Single swaps in a nanobody against a four helix bundle protein

The target is a four helix bundle protein from Bacteria candidate phyla.

Target sequence: MRIKTFQDIYTWKKGYKLTLKIYEATKNFPKSEAFGLKSQLRRAAVSCISNIAEGFKRLGAKDSLHFYNYSQASLEEIKCQAMPARDLNYFDQPNWEAIEQLADEAGKTLHGWIKSQKYL

Starting nanobody, numbered sequentially along the chain: QVQLVESGGGLVQAGGSLRLSCAASGSISNIVFYGWYRQAPGKQREVVATSRFPLFKNYADSVKGRFTISRDNDKNTVDLQMNNLKPEDTADYYCRALQMVSPDTYSFYWGQGTQVTVSS

Folding the sequences together gives this model.
């Protein structure tokens, strides 16, 4: 059995992998950022994958696309917030490179998924 | 070339039941979506029931409680059990499938349709 649940598709899988990396990479952010960039990045990452899953529960293309668009917005929020974290040196180089790659992959797979859902 | 083939349509009296089946001819893998759609004469095609993965099933309000979508992963089929049929269910019924071809690329297929006529 190849596709059993939403966890088996690339758009959710790539977003989940990004989410786990964000939690790992923000673990040692300064205590001053606990309710700043650390909290905001983690919230945006969870929101991205949560909205993908919500879209799967909707009958029509219009209803489901609202949730996928919210997920896309959350992904852009992650990209935006990660830049000051990089420039303030809260990410080391390997963590920044991994986040950049995972965000790009999540963006590509989400874009492909949204395209596939528009005309259902 | 992959083709979806519907079966199980026909003439039935109001209050009766029919079971539609949709099978892929050829090798289809990684199906992430099946949908049943219908089109009555002079009307736009409408979504009747969908299955995003085996677990996420959704129904149009007009058929909820009467129709049931189910997947058979061993046979690569999706069925629509239609109970308590009404004259307004008379339409051509179409199967649709969405295949995940790559992480960001999807292909979709339509069946040729099967006619359902519900006499009063």
């Amino acid at each position: 059995m190849r596709i059993k649940t939403f966890q088996d598709i690339y758009t959710w899988k790539k977003g989940y992998k990004l989410t786990l990396k964000i939690y790992e990479a923000t673990k040692n952010f300064p205590k001053s950022e606990a309710f700043g960039l650390k909290s905001q990045l983690r919230r945006a990452a969870v929101s991205c994958i949560s909205n993908i899953a919500e879209g799967f529960k909707r009958l029509g293309a219009k209803d489901s696309l609202h949730f996928y668009n919210y997920s896309q917005a959350s992904l852009e929020e992650i990209k935006c917030q990660a830049m000051p974290a990089r420039d303030l040196n809260y990410f080391d180089q390997p963590n920044w490179e991994a986040i950049e790659q995972l965000a790009d992959e999540a963006g590509k797979t989400l874009h492909g998924w949204i395209k596939s859902q528009k005309y259902l | 070339q992959v083709q979806l083939v519907e079966s199980g349509g026909g003439l039935v009296q109001a209050g009766g039941s029919l079971r539609l089946s949709c099978a892929a001819s050829g090798s289809i893998s990684n199906i992430v979506f099946y949908g049943w759609y219908r089109q009555a004469p002079g009307k736009q095609r409408e979504v009747v029931a969908t299955s995003r993965f085996p677990l996420f099933k959704n129904y149009a309000d007009s058929v909820k409680g009467r129709f049931t979508i189910s997947r058979d992963n061993d046979k690569n089929t999706v069925d629509l059990q239609m109970n308590n049929l009404k004259p307004e269910d008379t339409a051509d019924y179409y199967c649709r499938a969405l295949q995940m071809v790559s992480p960001d690329t999807y292909s979709f297929y339509w069946g040729q349709g099967t006619q359902v006529t519900v006499s009063s």

All structures and outcomes described here are computed predictions, and none has been tested experimentally.

The swap p.Ser29Thr, in CDR1, leaves predicted binding about the same. Neither serine nor threonine keeps a steady contact with the target, so the added methyl group probably has nothing to act on. The starting design remains the parent sequence.

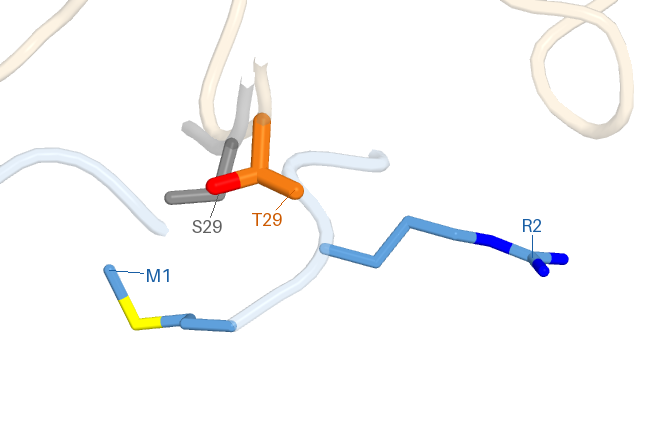
The swap p.Ser29Thr, with the old side chain in gray, the new one in orange, and target Met1 and Arg2 in blue. The close-ups each come from a single predicted structure, whose polar contacts are dashed; the text goes by what most predictions agree on, which may be fewer bonds.

In CDR3, p.Tyr106Thr is predicted to weaken binding greatly. The tyrosine lies against Gly112, Trp113 and Ser116 on a target helix, where the glycine presumably leaves room for a flat ring. Short, branched threonine is unlikely to cover that surface, although the variant cannot be placed reliably enough to read its contacts.

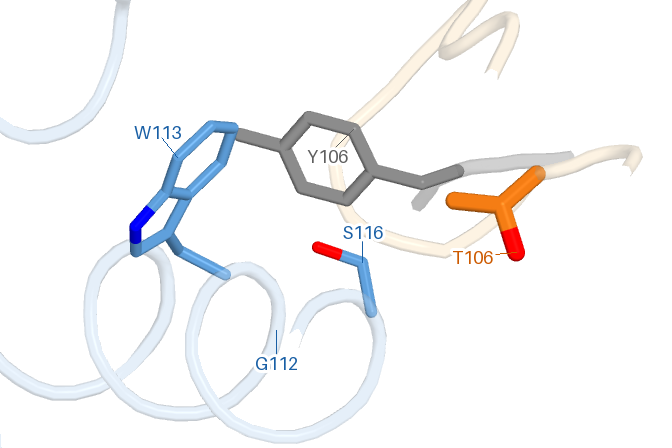
The swap p.Tyr106Thr beside target Gly112, Trp113 and Ser116.

The CDR2 variant p.Phe53Tyr is inferior by the score. Phenylalanine sits among target Ile3, Thr5, Phe6, Ile9 and Phe56. Tyrosine keeps these neighbors and adds target Lys4, which binder Pro54 no longer contacts. The cost may lie in bringing a hydroxyl into a largely nonpolar patch.

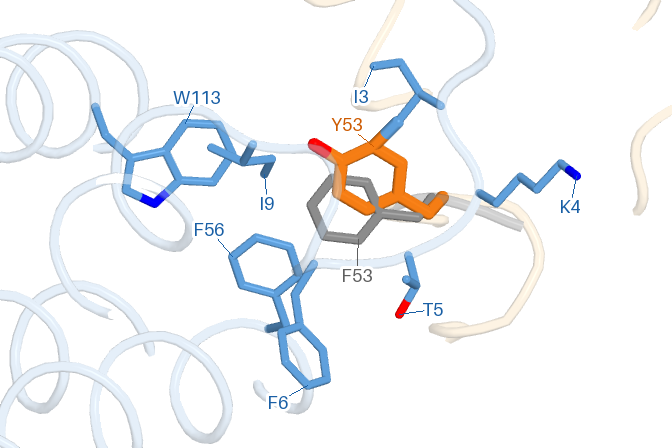
The swap p.Phe53Tyr among target Ile3, Lys4, Thr5, Phe6, Ile9 and Phe56.

With p.Phe56Gln, also in CDR2, the nanobody is predicted to bind about as well as before. The ring meets target Phe6, Phe56 and Lys57, whereas glutamine retains only Lys57. New contacts, including a backbone hydrogen bond between binder Asn30 and target Met1, may offset the loss. The swap is not carried forward.

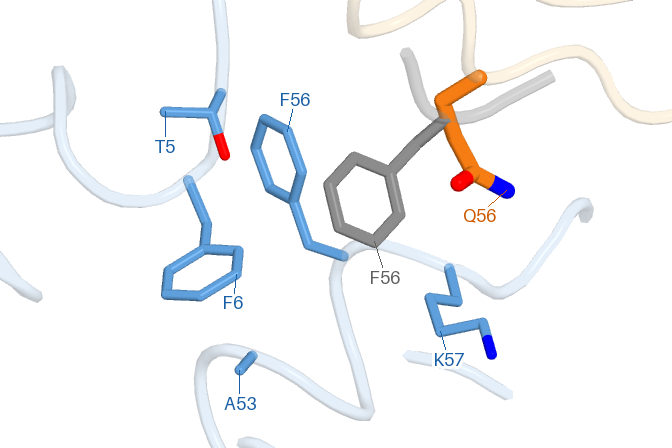
The binder swap p.Phe56Gln with target Phe6, Phe56 and Lys57.

The CDR2 swap p.Tyr59Val is level with the parent sequence by the score and is not kept. Both side chains only graze target Leu59, which suggests that the large ring contributes little to the interface.

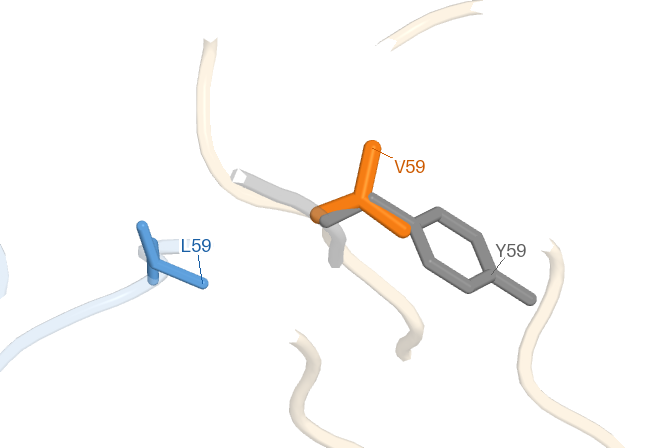
The swap p.Tyr59Val near target Leu59.

In CDR1, p.Phe33Val is predicted to destabilize the complex. Phenylalanine rests against target Leu120, while valine loses that contact and only brushes target Trp113. Binder Phe108 gains a contact with target Tyr119, but this apparently does not make up for the shorter reach.

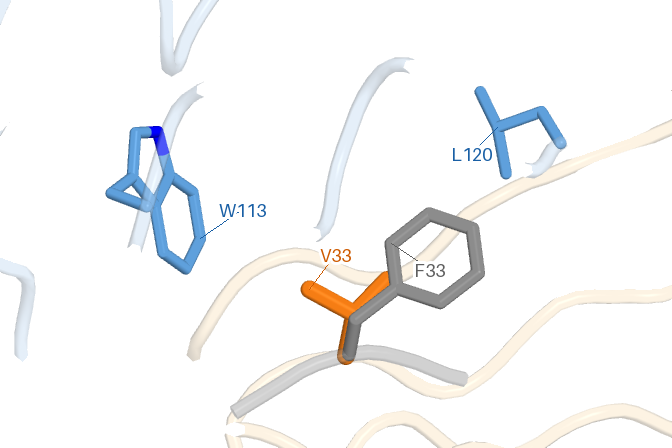
The swap p.Phe33Val with target Trp113 and Leu120.

The CDR3 variant p.Tyr106Ser is predicted to bind more weakly. Of the tyrosine's contacts with target Gly112, Trp113 and Ser116, only a faint one with Ser116 survives, and binder Met100 trades target Ile9 and Tyr10 for Trp113. Serine seems too small to cover the helix, though the contacts do not explain why it costs less than threonine.

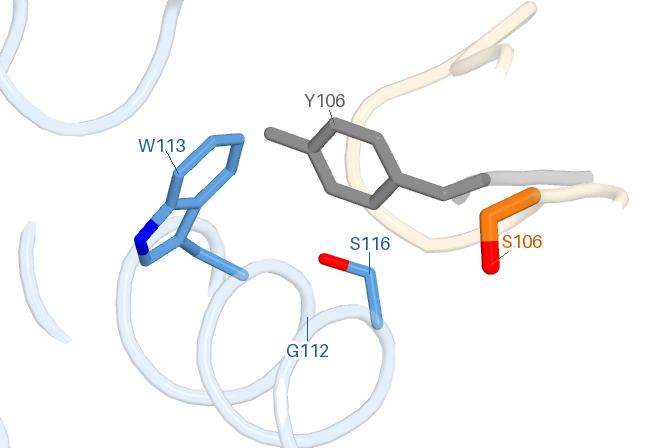
The swap p.Tyr106Ser beside target Gly112, Trp113 and Ser116.

A large destabilization of the complex is predicted for p.Phe56Pro in CDR2. The ring that lay against target Phe6, Phe56 and Lys57 is removed, and no dependable binding arrangement emerges. Since glutamine is tolerated here, the likelier cause is proline's restricted backbone and missing amide hydrogen, which could distort the loop.

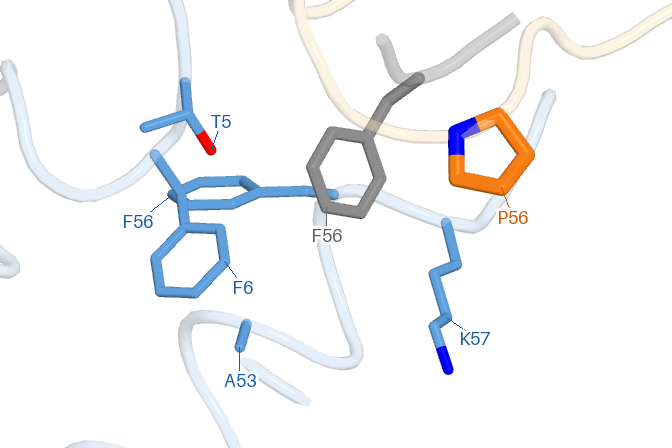
The p.Phe56Pro variant laid onto the pose of the parent sequence, with target Phe6, Phe56 and Lys57.

The CDR2 variant p.Arg52Leu is predicted to bind worse. Arginine lies against target Phe56 and forms hydrogen bonds to target Gln117 and the backbone of target Arg58. Leucine keeps the Phe56 contact and reaches target Trp113, but its side chain cannot form hydrogen bonds, and the extra packing appears to be a poor exchange.

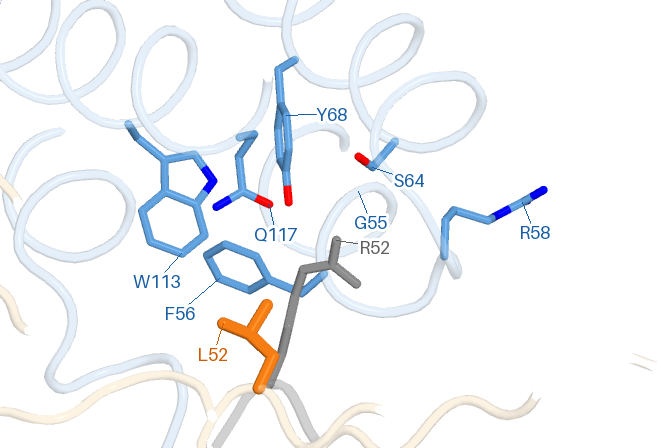
The swap p.Arg52Leu with target Phe56, Arg58, Trp113 and Gln117.

By the score, p.Val32Leu in CDR1 is far inferior to the parent sequence. Valine nestles among target Ile3, Ile9 and Trp113, whereas the placement of the leucine variant is uncertain. Both residues are hydrophobic, so the difficulty is plausibly one of size or shape.

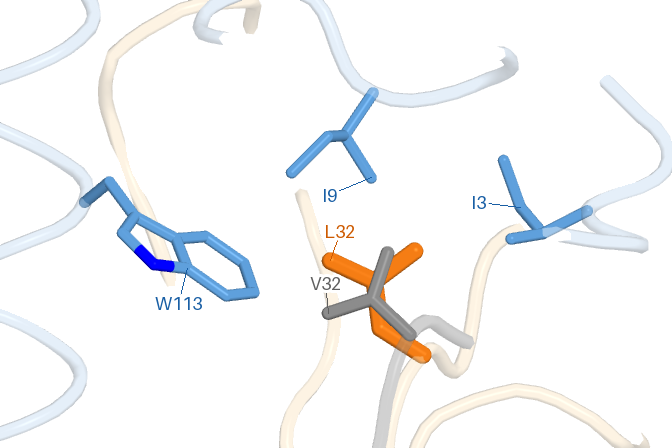
The swap p.Val32Leu among target Ile3, Ile9 and Trp113.

Predicted binding is essentially unchanged by p.Leu55Thr in CDR2. Either residue makes only glancing contact with target Lys4 and Thr5, so side-chain polarity here seems to matter little in this pose. The parent sequence keeps its leucine.

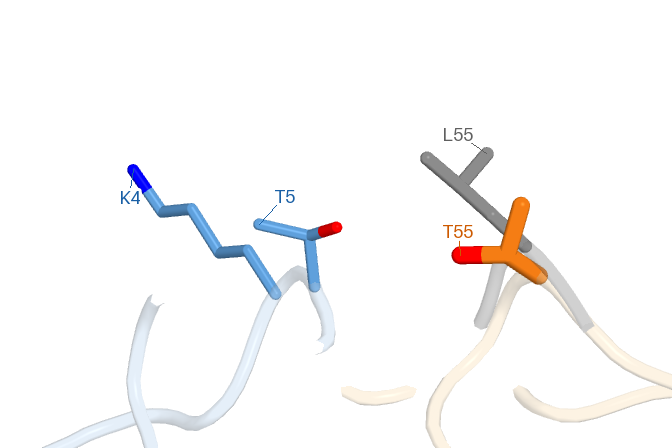
The swap p.Leu55Thr near target Lys4 and Thr5.

The CDR2 swap p.Thr50Ile is predicted to weaken binding. Threonine touches Leu59 in a target loop, yet the more hydrophobic isoleucine holds no lasting contact. Binder Phe56 also parts from target Phe56, and binder Asn58 from target Arg58, suggesting that the added bulk disturbs how CDR2 sits.

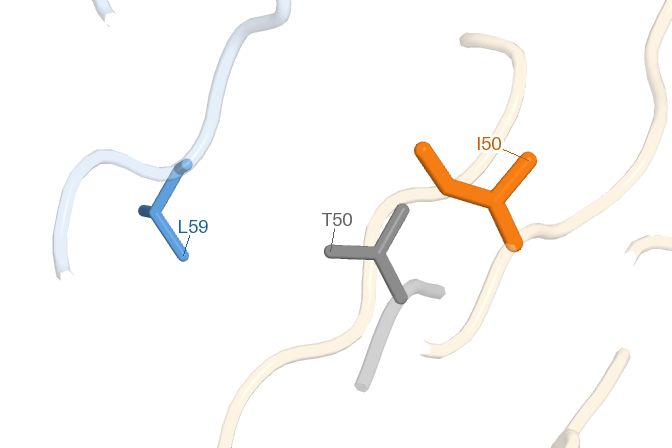
The swap p.Thr50Ile near target Leu59.

With p.Tyr106Gln in CDR3, the nanobody is predicted to bind worse. Glutamine forms a hydrogen bond to the backbone of target Gly112 and still meets Ser116, but lacks the ring's contact with Trp113. Binder Val32 and Phe53 also lose target Ile3. The polar bond apparently cannot replace broad aromatic packing.

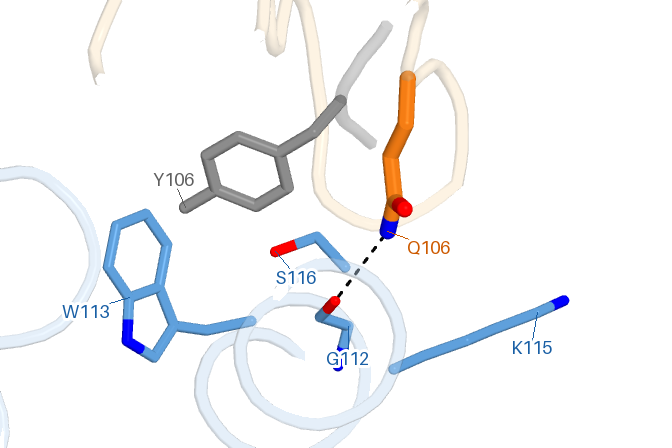
The swap p.Tyr106Gln beside target Gly112, Trp113 and Ser116.

The CDR2 variant p.Arg52Ser is inferior by the score. Serine loses the hydrogen bonds to target Arg58 and Gln117 and scarcely reaches target Phe56. Taken with the leucine result, this suggests that the position needs both length and a hydrogen bond donor.

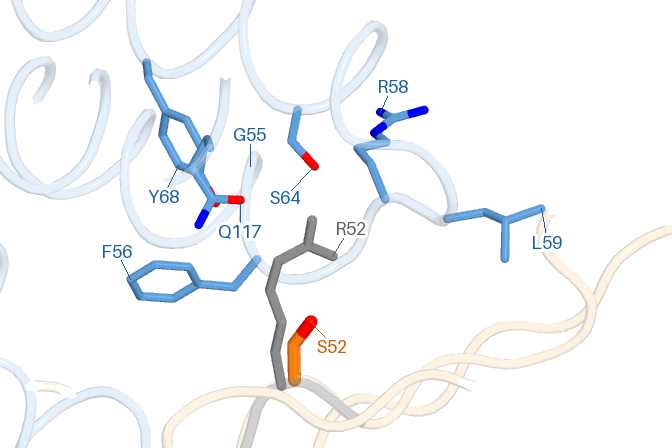
The swap p.Arg52Ser with target Phe56, Arg58 and Gln117.

In CDR2, p.Pro54Gly is predicted to strengthen binding. Proline rests on target Lys4, whereas glycine only skims target Gln7, and the nanobody shifts on the target. Binder Ile28 now contacts target Ile3 and forms backbone-to-backbone hydrogen bonds with target Arg2 and Lys4. Meanwhile binder Val32 and Phe53 release target Ile3, and Phe53 also leaves target Thr5. The benefit is probably indirect, with a more flexible CDR2 letting CDR1 pair with the target's N-terminal strand. This variant becomes the parent sequence.

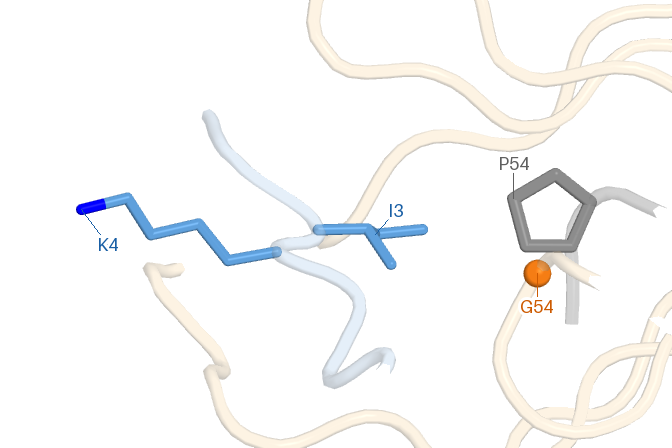
The swap p.Pro54Gly with target Ile3 and Lys4.

On the new parent sequence, p.Tyr106Gln in CDR3 is predicted to destabilize the complex. Glutamine contacts target Ser116 and bonds to its backbone, but gives up Gly112 and Trp113. The pose moves, and binder Ile28 loses its hydrogen bond to target Lys4. The ring thus seems to matter in both backgrounds.

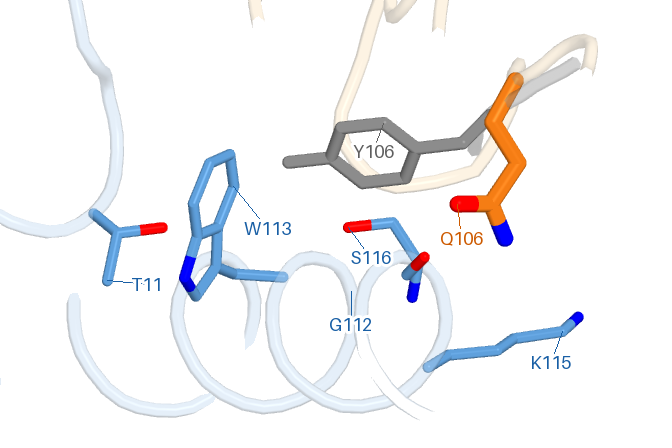
The swap p.Tyr106Gln with target Thr11, Gly112, Trp113 and Ser116.

The CDR3 variant p.Tyr106Arg is predicted to bind more weakly. Arginine lies against target Lys115 and Ser116, abandoning Gly112 and Trp113, and the nanobody shifts. Its positive charge sits close to that of target Lys115, so repulsion may add to the cost of losing the ring.

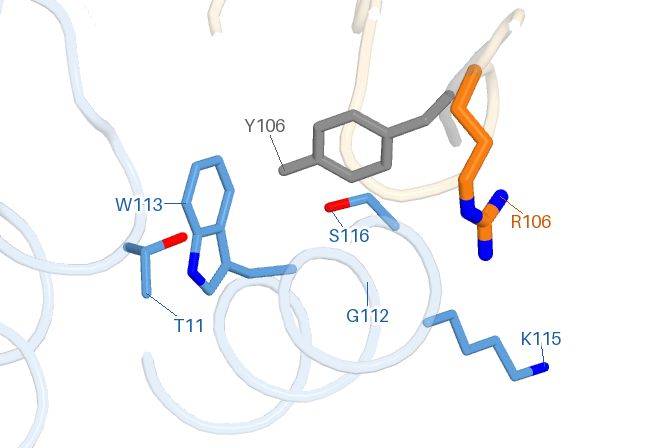
The swap p.Tyr106Arg with target Gly112, Trp113, Lys115 and Ser116.

With p.Arg52Lys in CDR2, the nanobody is predicted to bind more tightly. In the parent sequence, arginine contacts target Phe56 and forms hydrogen bonds to target Gln117 and the backbones of target Phe56 and Arg58. Lysine preserves all but the Gln117 bond. Its slimmer tip may suit the backbone carbonyls, but the contacts do not explain the gain, as others are lost too, including that of binder Val32 with target Trp113. The swap is carried forward.

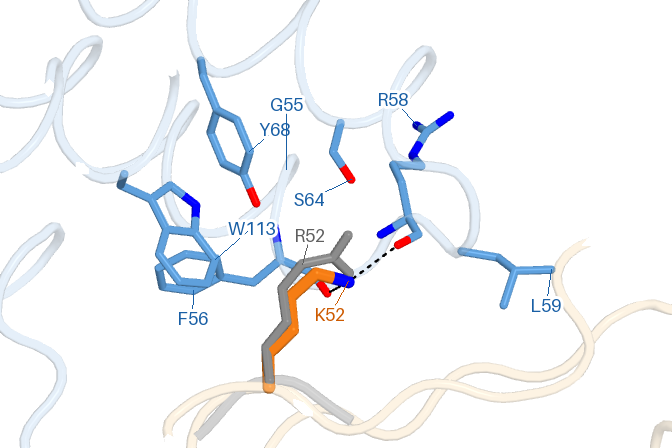
The swap p.Arg52Lys with target Phe56, Arg58, Leu59 and Trp113.

The best design overall combines p.Pro54Gly and p.Arg52Lys. It is far superior to the starting nanobody by the score, and its interface is predicted with confidence.

Final sequence: QVQLVESGGGLVQAGGSLRLSCAASGSISNIVFYGWYRQAPGKQREVVATSKFGLFKNYADSVKGRFTISRDNDKNTVDLQMNNLKPEDTADYYCRALQMVSPDTYSFYWGQGTQVTVSS

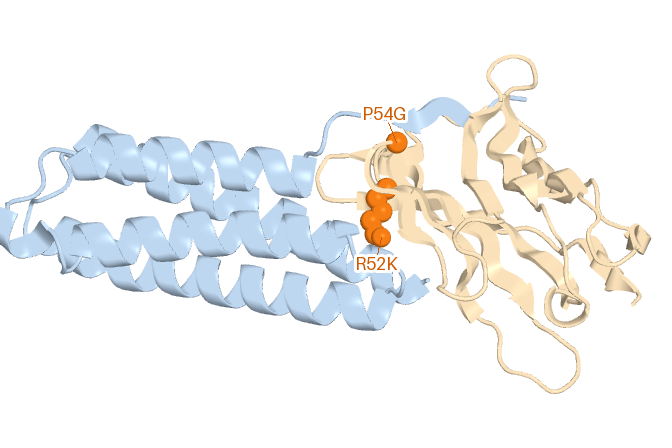
The whole final complex, with the target in pale blue, the binder in pale orange, and the changes p.Arg52Lys and p.Pro54Gly as orange spheres.

The predictions favor a binder that joins aromatic packing to hydrogen bonds with the target's backbone. Binder Tyr106 covers the target helix at Gly112, Trp113 and Ser116, and outperforms threonine, serine, glutamine and arginine. Phenylalanine is preferred to tyrosine at binder position 53, which ends up among target Ile9, Phe56 and Trp113, and to valine at position 33, beside target Leu120. Position 52 does best with a long, positively charged donor, lysine ahead of arginine, that reaches the backbones of target Phe56 and Arg58. Glycine is favored over proline at position 54, probably because it lets CDR1 bond to the target's N-terminal backbone.

In the starting pose, the swaps tried at binder positions 29, 55 and 59 make little predicted difference, as does glutamine at 56. The predictions argue against enlarging binder Val32 or Thr50, placing proline at 56, putting a short or nonpolar side chain at 52, and removing the ring at 106.